The target is a RelE/ParE family toxin from a type II toxin-antitoxin system.

Target sequence: MTWKVEYFKEAQDDLKKMDKSVKIRALKVIEKVSENPLPRVEGGYGKPLENYQYTKLSGYFKIRSGKFRIVYGLVRKEETMKIVVVAVRDDGTVYDIANKRINRE

Starting nanobody binder, numbered sequentially along the chain like the target: QVQLVESGGGLVQAGDSLTLSCAASGRISSNYAMGWFRQHPGKEREFVASILLVVSDTYYADSVKGRFTISRDDVKNMVYLQMNSLKPEDTAVYYCAAGRALLLGPDLESVDYWGQGTQVTVSS

All structures and outcomes here are computational predictions about the binding interface, not measurements.

## Mutant 1: positions 29 and 52

The starting binder is the first reference. Its Ser29, in CDR1, hydrogen-bonds to the backbone of target Val5, while Leu52, in CDR2, grazes target Leu27. Would you expect arginine in place of Ser29 and threonine in place of Leu52 to destabilise the complex?

Prediction: Yes, it is likely greatly destabilised. No reliable binding pose emerges. Arginine may be too long to fit against the target's strand, though either mutation could be responsible.

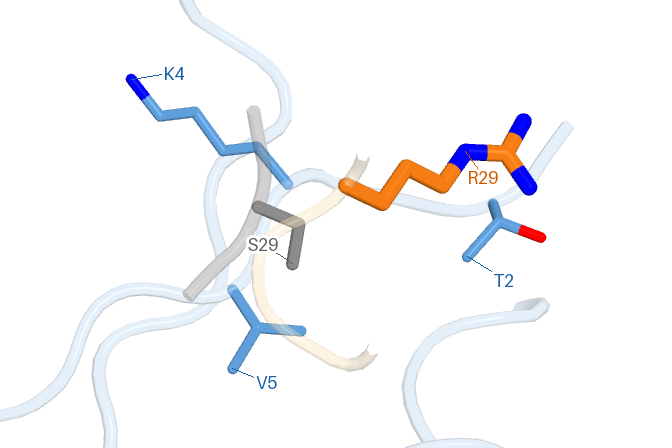
Arginine in place of Ser29 near target Thr2, Lys4 and Val5, with the old side chain gray, the new one orange and target residues blue. Here and below, any dashes link polar atoms that lie close in one sampled model; some don't hold up in repeat predictions, and the text doesn't count them.

## Mutant 2: positions 29 and 52

Starting from the same contacts, do isoleucine in place of Ser29 and phenylalanine in place of Leu52 sacrifice binding strength?

Prediction: Yes, much of it. The model cannot place this binder with confidence. Isoleucine lacks serine's hydroxyl and phenylalanine needs more room than leucine, so lost hydrogen bonding and crowding are both plausible.

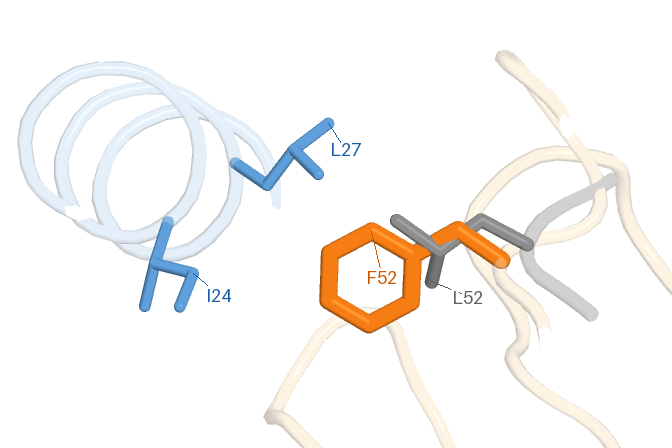
Phenylalanine in place of Leu52, near target Ile24 and Leu27.

## Mutant 3: positions 29 and 31

Near Ser29, binder Asn31 rests on target Val5 and hydrogen-bonds to target Tyr7 and Glu31. With asparagine in place of Ser29 and isoleucine in place of Asn31, which binds more strongly, mutant or reference?

Prediction: The reference, by a wide margin. The mutant's pose is uncertain. Isoleucine cannot reproduce the hydrogen bonds of an amide, which may matter alongside the added bulk at 29.

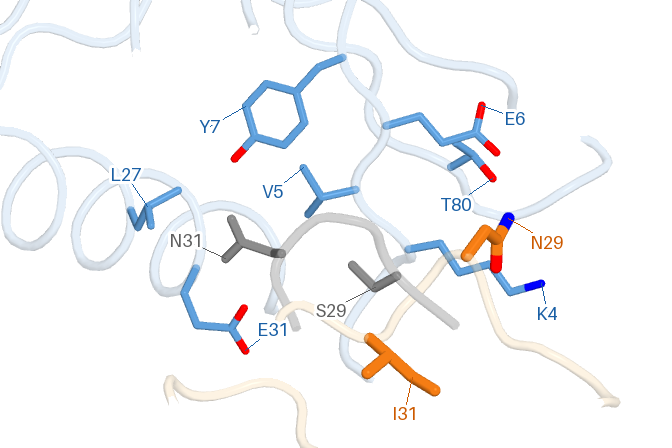
Isoleucine in place of Asn31 and asparagine in place of Ser29, overlaid on the reference pose near target Val5, Tyr7 and Glu31.

## Mutant 4: positions 102 and 106

In CDR3, Leu102 lies against target Lys28, and Pro106 makes no lasting target contact. Is a mutant with glycine in place of Leu102 and phenylalanine in place of Pro106 worse at binding?

Prediction: No, it is better, and becomes the reference. Neither new residue steadily touches the target. Binder Asn31 also loses its bond to target Glu31, and binder Val54 its packing on target Leu27. The contacts do not explain the gain; altered loop flexibility is one possibility.

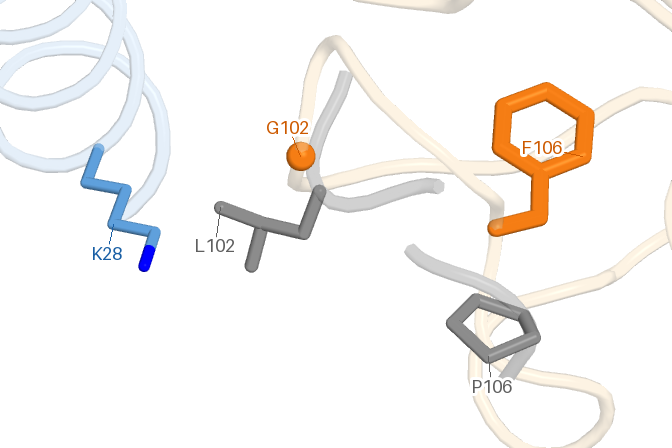
Glycine in place of Leu102 and phenylalanine in place of Pro106, with target Lys28.

## Mutant 5: positions 27, 29 and 30

Binder Arg27 lies against target Lys4, despite their like charges, and forms a salt bridge with Glu6. Ser29 and Ser30 bond to the target's Val5 backbone, and Ser30 also packs against Tyr7. Can you tell whether tyrosine in place of Arg27, leucine in place of Ser29 and glycine in place of Ser30 improve or worsen binding?

Prediction: They worsen it. Tyr27 still meets Lys4, but Leu29 only brushes target Thr2 and Trp3, and Gly30 only brushes Val5. Binder Asn31 loses hydrogen bonds to target Tyr7 and the Leu27 backbone. CDR1 seems to have lost its polar hold.

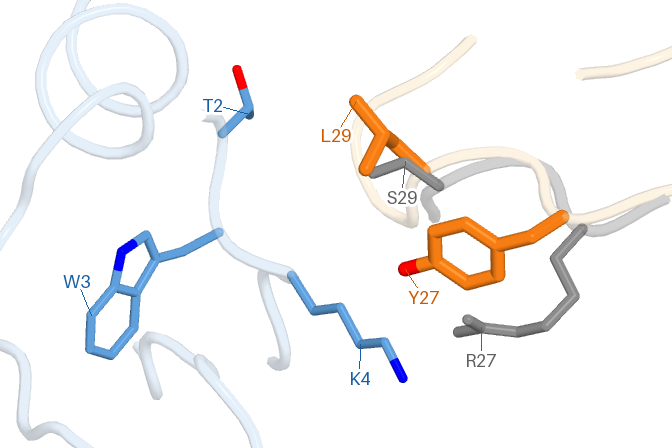
Tyrosine in place of Arg27 and leucine in place of Ser29 near target Thr2, Trp3 and Lys4, with the old binder overlaid on the new pose.

## Mutant 6: position 55

Val55, in CDR2, sits against Gln12, Leu15 and Lys16 of a target helix. Does threonine in place of Val55 make a weaker binder?

Prediction: No, a stronger one, which becomes the reference. Thr55 keeps the Leu15 and Lys16 contacts, and the backbone of binder Ala101 gains a hydrogen bond to target Glu31. Threonine retains valine's branched shape, and its hydroxyl may suit this partly polar surface.

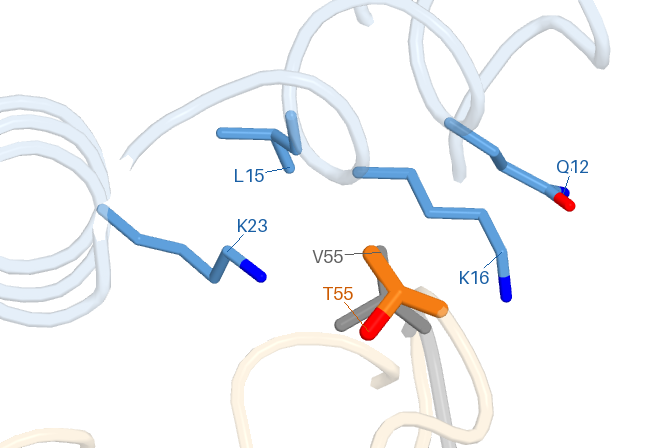
Threonine in place of Val55, near target Gln12, Leu15 and Lys16.

## Mutant 7: positions 29, 31 and 54

Binder Ser29 bonds to the target's Val5 backbone, Asn31 bonds to Tyr7 and the Leu27 backbone, and Val54 nestles against Tyr7, Gln12 and Leu15. Would you expect threonine in place of Ser29, leucine in place of Asn31 and leucine in place of Val54 to destabilise the complex?

Prediction: Yes, severely. No dependable pose is found. The changes look modest, but Leu31 removes a hydrogen-bonding amide and the other two add bulk at possibly tight sites.

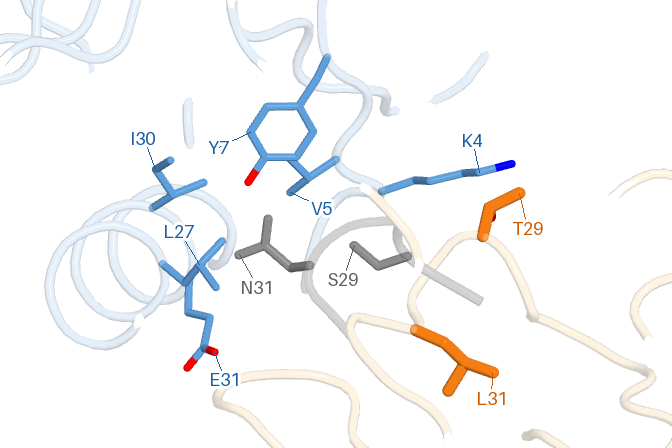
Leucine in place of Asn31 and threonine in place of Ser29, overlaid on the reference pose near target Val5, Tyr7 and Leu27.

## Mutant 8: positions 27, 31 and 100

Binder Arg27 is near target Lys4, Asn31 keeps the bonds just described, and Arg100 leans on target Glu31. Do aspartate in place of Arg27, lysine in place of Asn31 and valine in place of Arg100 sacrifice binding strength?

Prediction: Yes, heavily, and the pose becomes uncertain. Any attraction between Asp27 and Lys4 may be outweighed by losing the amide at 31 or the positive charge beside the target's glutamate.

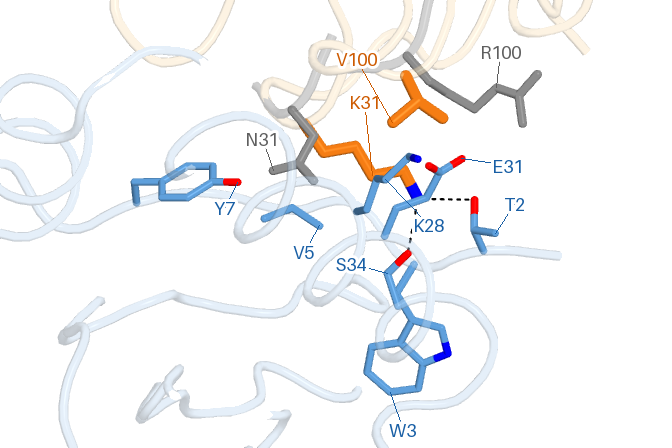
Lysine in place of Asn31 and valine in place of Arg100, near target Val5, Tyr7 and Glu31.

## Mutant 9: position 104

Binder Leu104 packs against target Ile24, and its backbone bonds to Lys20. With glutamate in place of Leu104, which binds more strongly, mutant or reference?

Prediction: Neither; they look equivalent, so the reference stays. Glu104 has no persistent target contact, and binder Ala101 loses its contacts with target Leu27 and Glu31. New hydrogen bonds may compensate: from the backbone of binder Leu103 to Lys20, and from binder Arg27 to target Thr80 and the Glu78 backbone.

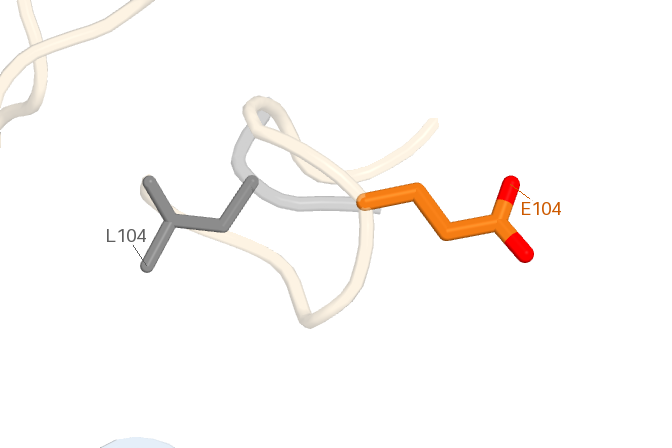
Glutamate in place of Leu104, with the old binder overlaid on the new pose and no target residue close enough to draw.

## Mutant 10: positions 101 and 104

Binder Ala101 touches target Ile24 and Leu27 and bonds through its backbone to Glu31, while Leu104 meets Lys20 and Ile24. Is a mutant with glycine in place of Ala101 and tyrosine in place of Leu104 worse at binding?

Prediction: Yes, it is worse. Tyr104 packs against Lys20 and Ile24, but Gly101 makes no stable contact. Removing alanine's methyl may loosen the loop over this hydrophobic patch, although the two mutations are not separated.

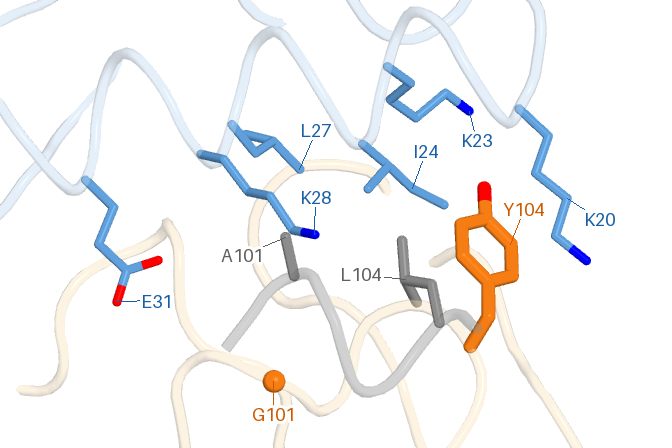
Tyrosine in place of Leu104 and glycine in place of Ala101, near target Lys20, Ile24 and Leu27.

## Mutant 11: position 30

Binder Ser30 pairs backbone to backbone with target Val5 and rests against Tyr7. Can you tell whether leucine in place of Ser30 improves or worsens binding?

Prediction: It worsens it. Leu30 holds no steady contact, and binder Asn31 loses its bond to the backbone of target Leu27. A larger side chain probably shifts the loop, showing how even a backbone bond can depend on side-chain fit.

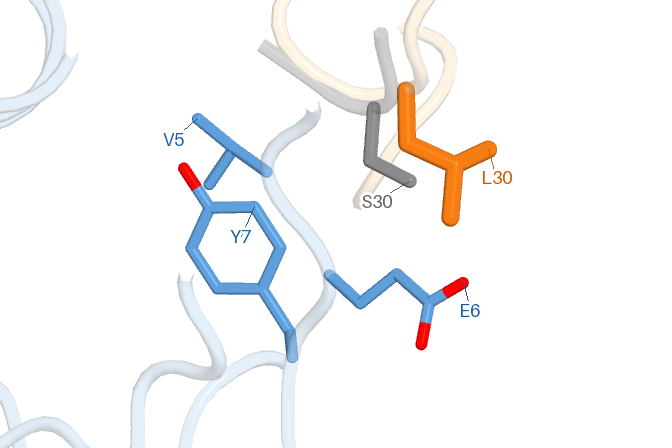
Leucine in place of Ser30, near target Val5, Glu6 and Tyr7.

## Mutant 12: positions 31 and 105

Binder Asn31 sits among target Val5, Tyr7 and Leu27, while Gly105 skims Lys20 and Ile24. Do tyrosine in place of Asn31 and tyrosine in place of Gly105 make a weaker binder?

Prediction: Yes, far weaker, with no trustworthy pose. An aromatic ring could crowd either site, and replacing glycine may also restrict how CDR3 bends.

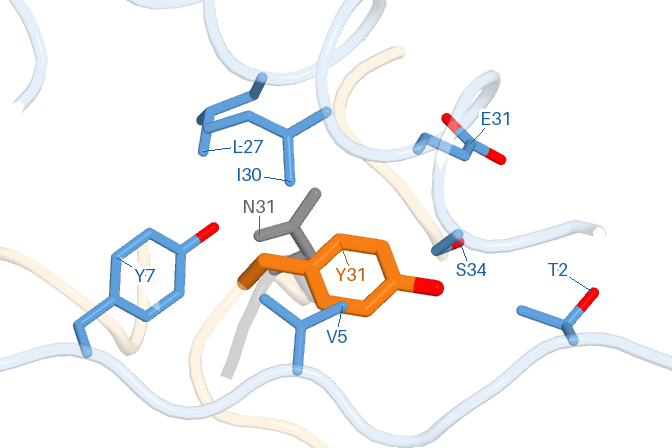
Tyrosine in place of Asn31, near target Val5, Tyr7, Leu27 and Glu31.

## Mutant 13: positions 27, 30 and 52

Binder Arg27 neighbours target Lys4, Ser30 engages Val5 and Tyr7, and Leu52 now packs against Lys23 and Leu27. Would you expect glutamine in place of Arg27, arginine in place of Ser30 and tryptophan in place of Leu52 to destabilise the complex?

Prediction: Yes, greatly. The model settles on no convincing arrangement. Bulk at 30 is a suspect, given the result with leucine there, but tryptophan may also be too large.

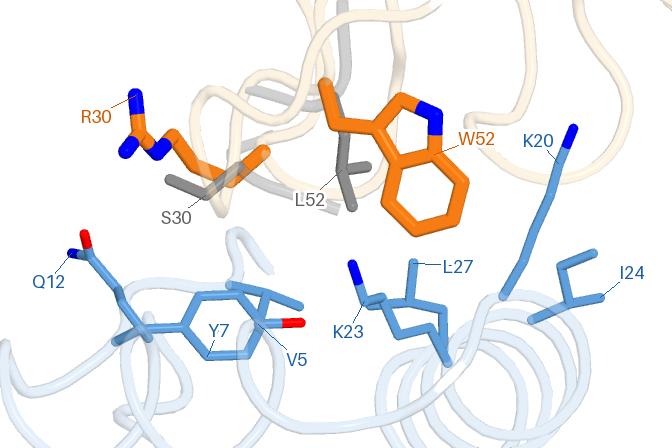
Tryptophan in place of Leu52 and arginine in place of Ser30, near target Val5, Tyr7, Lys23 and Leu27.

## Mutant 14: position 57

Asp57, in CDR2, forms a salt bridge with target Lys23. Does asparagine in place of Asp57 sacrifice binding strength?

Prediction: Yes, a great deal, and confidence in the pose is lost. Asparagine is nearly the same shape but neutral, so this single mutation suggests that the negative charge itself matters.

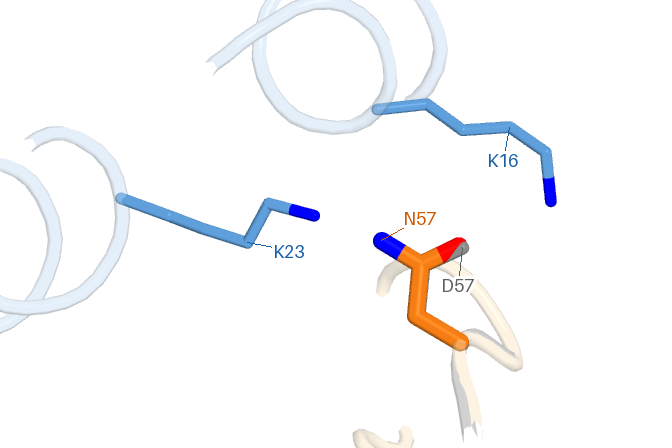
Asparagine in place of Asp57, overlaid on the reference pose near target Lys16 and Lys23.

## Mutant 15: positions 33, 55 and 104

Binder Ala33 has no regular target contact, Thr55 touches target Leu15 and Lys16, and Leu104 meets Lys20 and Ile24. With serine in place of Ala33, valine in place of Thr55 and tyrosine in place of Leu104, which binds more strongly, mutant or reference?

Prediction: The mutant appears stronger and becomes the reference. Ser33 stays off the target, Val55 keeps threonine's contacts, and Tyr104 just grazes Lys20. Binder Arg27 gains a bond to target Thr80 and Leu103 reaches Ser21, while some packing elsewhere is lost. No single mutation can be credited, especially as valine alone fared worse than threonine earlier.

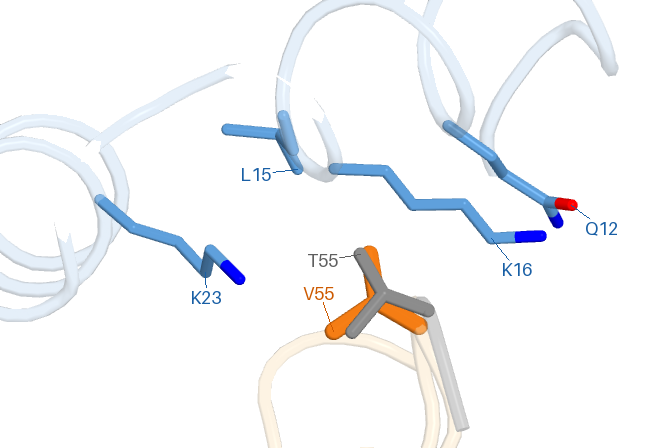
Valine in place of Thr55, near target Gln12, Leu15 and Lys16.

## Mutant 16: positions 55 and 103

Binder Val55 covers target Leu15 and Lys16, and Leu103 lies against Lys20 and Ser21. Is a mutant with glycine in place of Val55 and arginine in place of Leu103 worse at binding?

Prediction: Yes, much worse. Gly55 only brushes Lys16, and Arg103 only brushes target Ile24. New contacts elsewhere apparently fail to offset the lost packing, and arginine may be repelled by this lysine-rich helix.

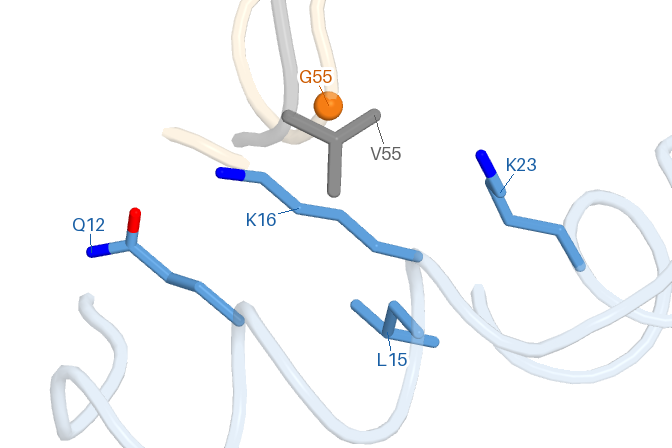
Glycine in place of Val55, near target Leu15 and Lys16.

## What the predictions favor

Mutant 15 is the best overall, with a confidently modelled interface and far better predicted binding than the start. It carries serine in place of Ala33, glycine in place of Leu102, tyrosine in place of Leu104 and phenylalanine in place of Pro106, with position 55 back to valine.

Final sequence: QVQLVESGGGLVQAGDSLTLSCAASGRISSNYSMGWFRQHPGKEREFVASILLVVSDTYYADSVKGRFTISRDDVKNMVYLQMNSLKPEDTAVYYCAAGRAGLYGFDLESVDYWGQGTQVTVSS

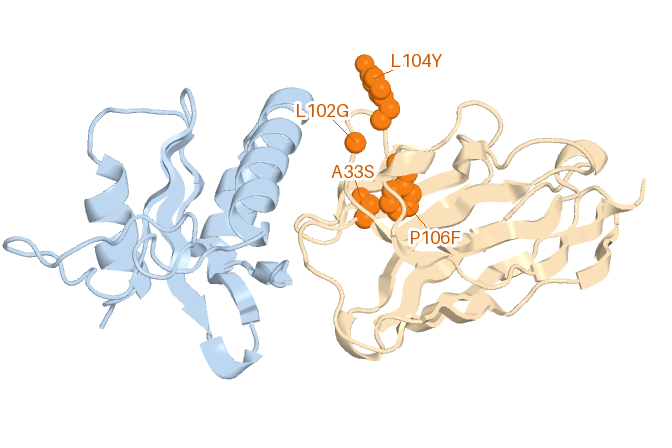
The final complex, with the target pale blue, the binder pale orange and side chains that differ from the start as orange spheres.

Along the target's strand, the predictions favor small polar binder residues: Ser29 and Ser30 bonding to the Val5 backbone, and Asn31 bonding to Tyr7 and the backbone of helical Leu27. Every mutant altering these fared worse, though only position 30 was changed alone.

On the target's helices, they favor moderate aliphatic side chains: binder Leu52 and Val54 against Leu27, Val54 also against Tyr7 and Leu15, and Leu103 against Lys20, which Tyr59 also touches. Position 55 suits a small branched residue, valine or threonine, over Leu15 and Lys16.

The clearest charge preference is binder Asp57 opposite target Lys23. The final model also pairs binder Arg27 with target Glu6, and Arg100 with Glu31. Position 104 is tolerant, and the retained mutations make little direct contact. The predictions argue against bulk at 29 to 31, neutralising Asp57 and, less certainly, aromatic rings at 52 or glycine at 55 or 101.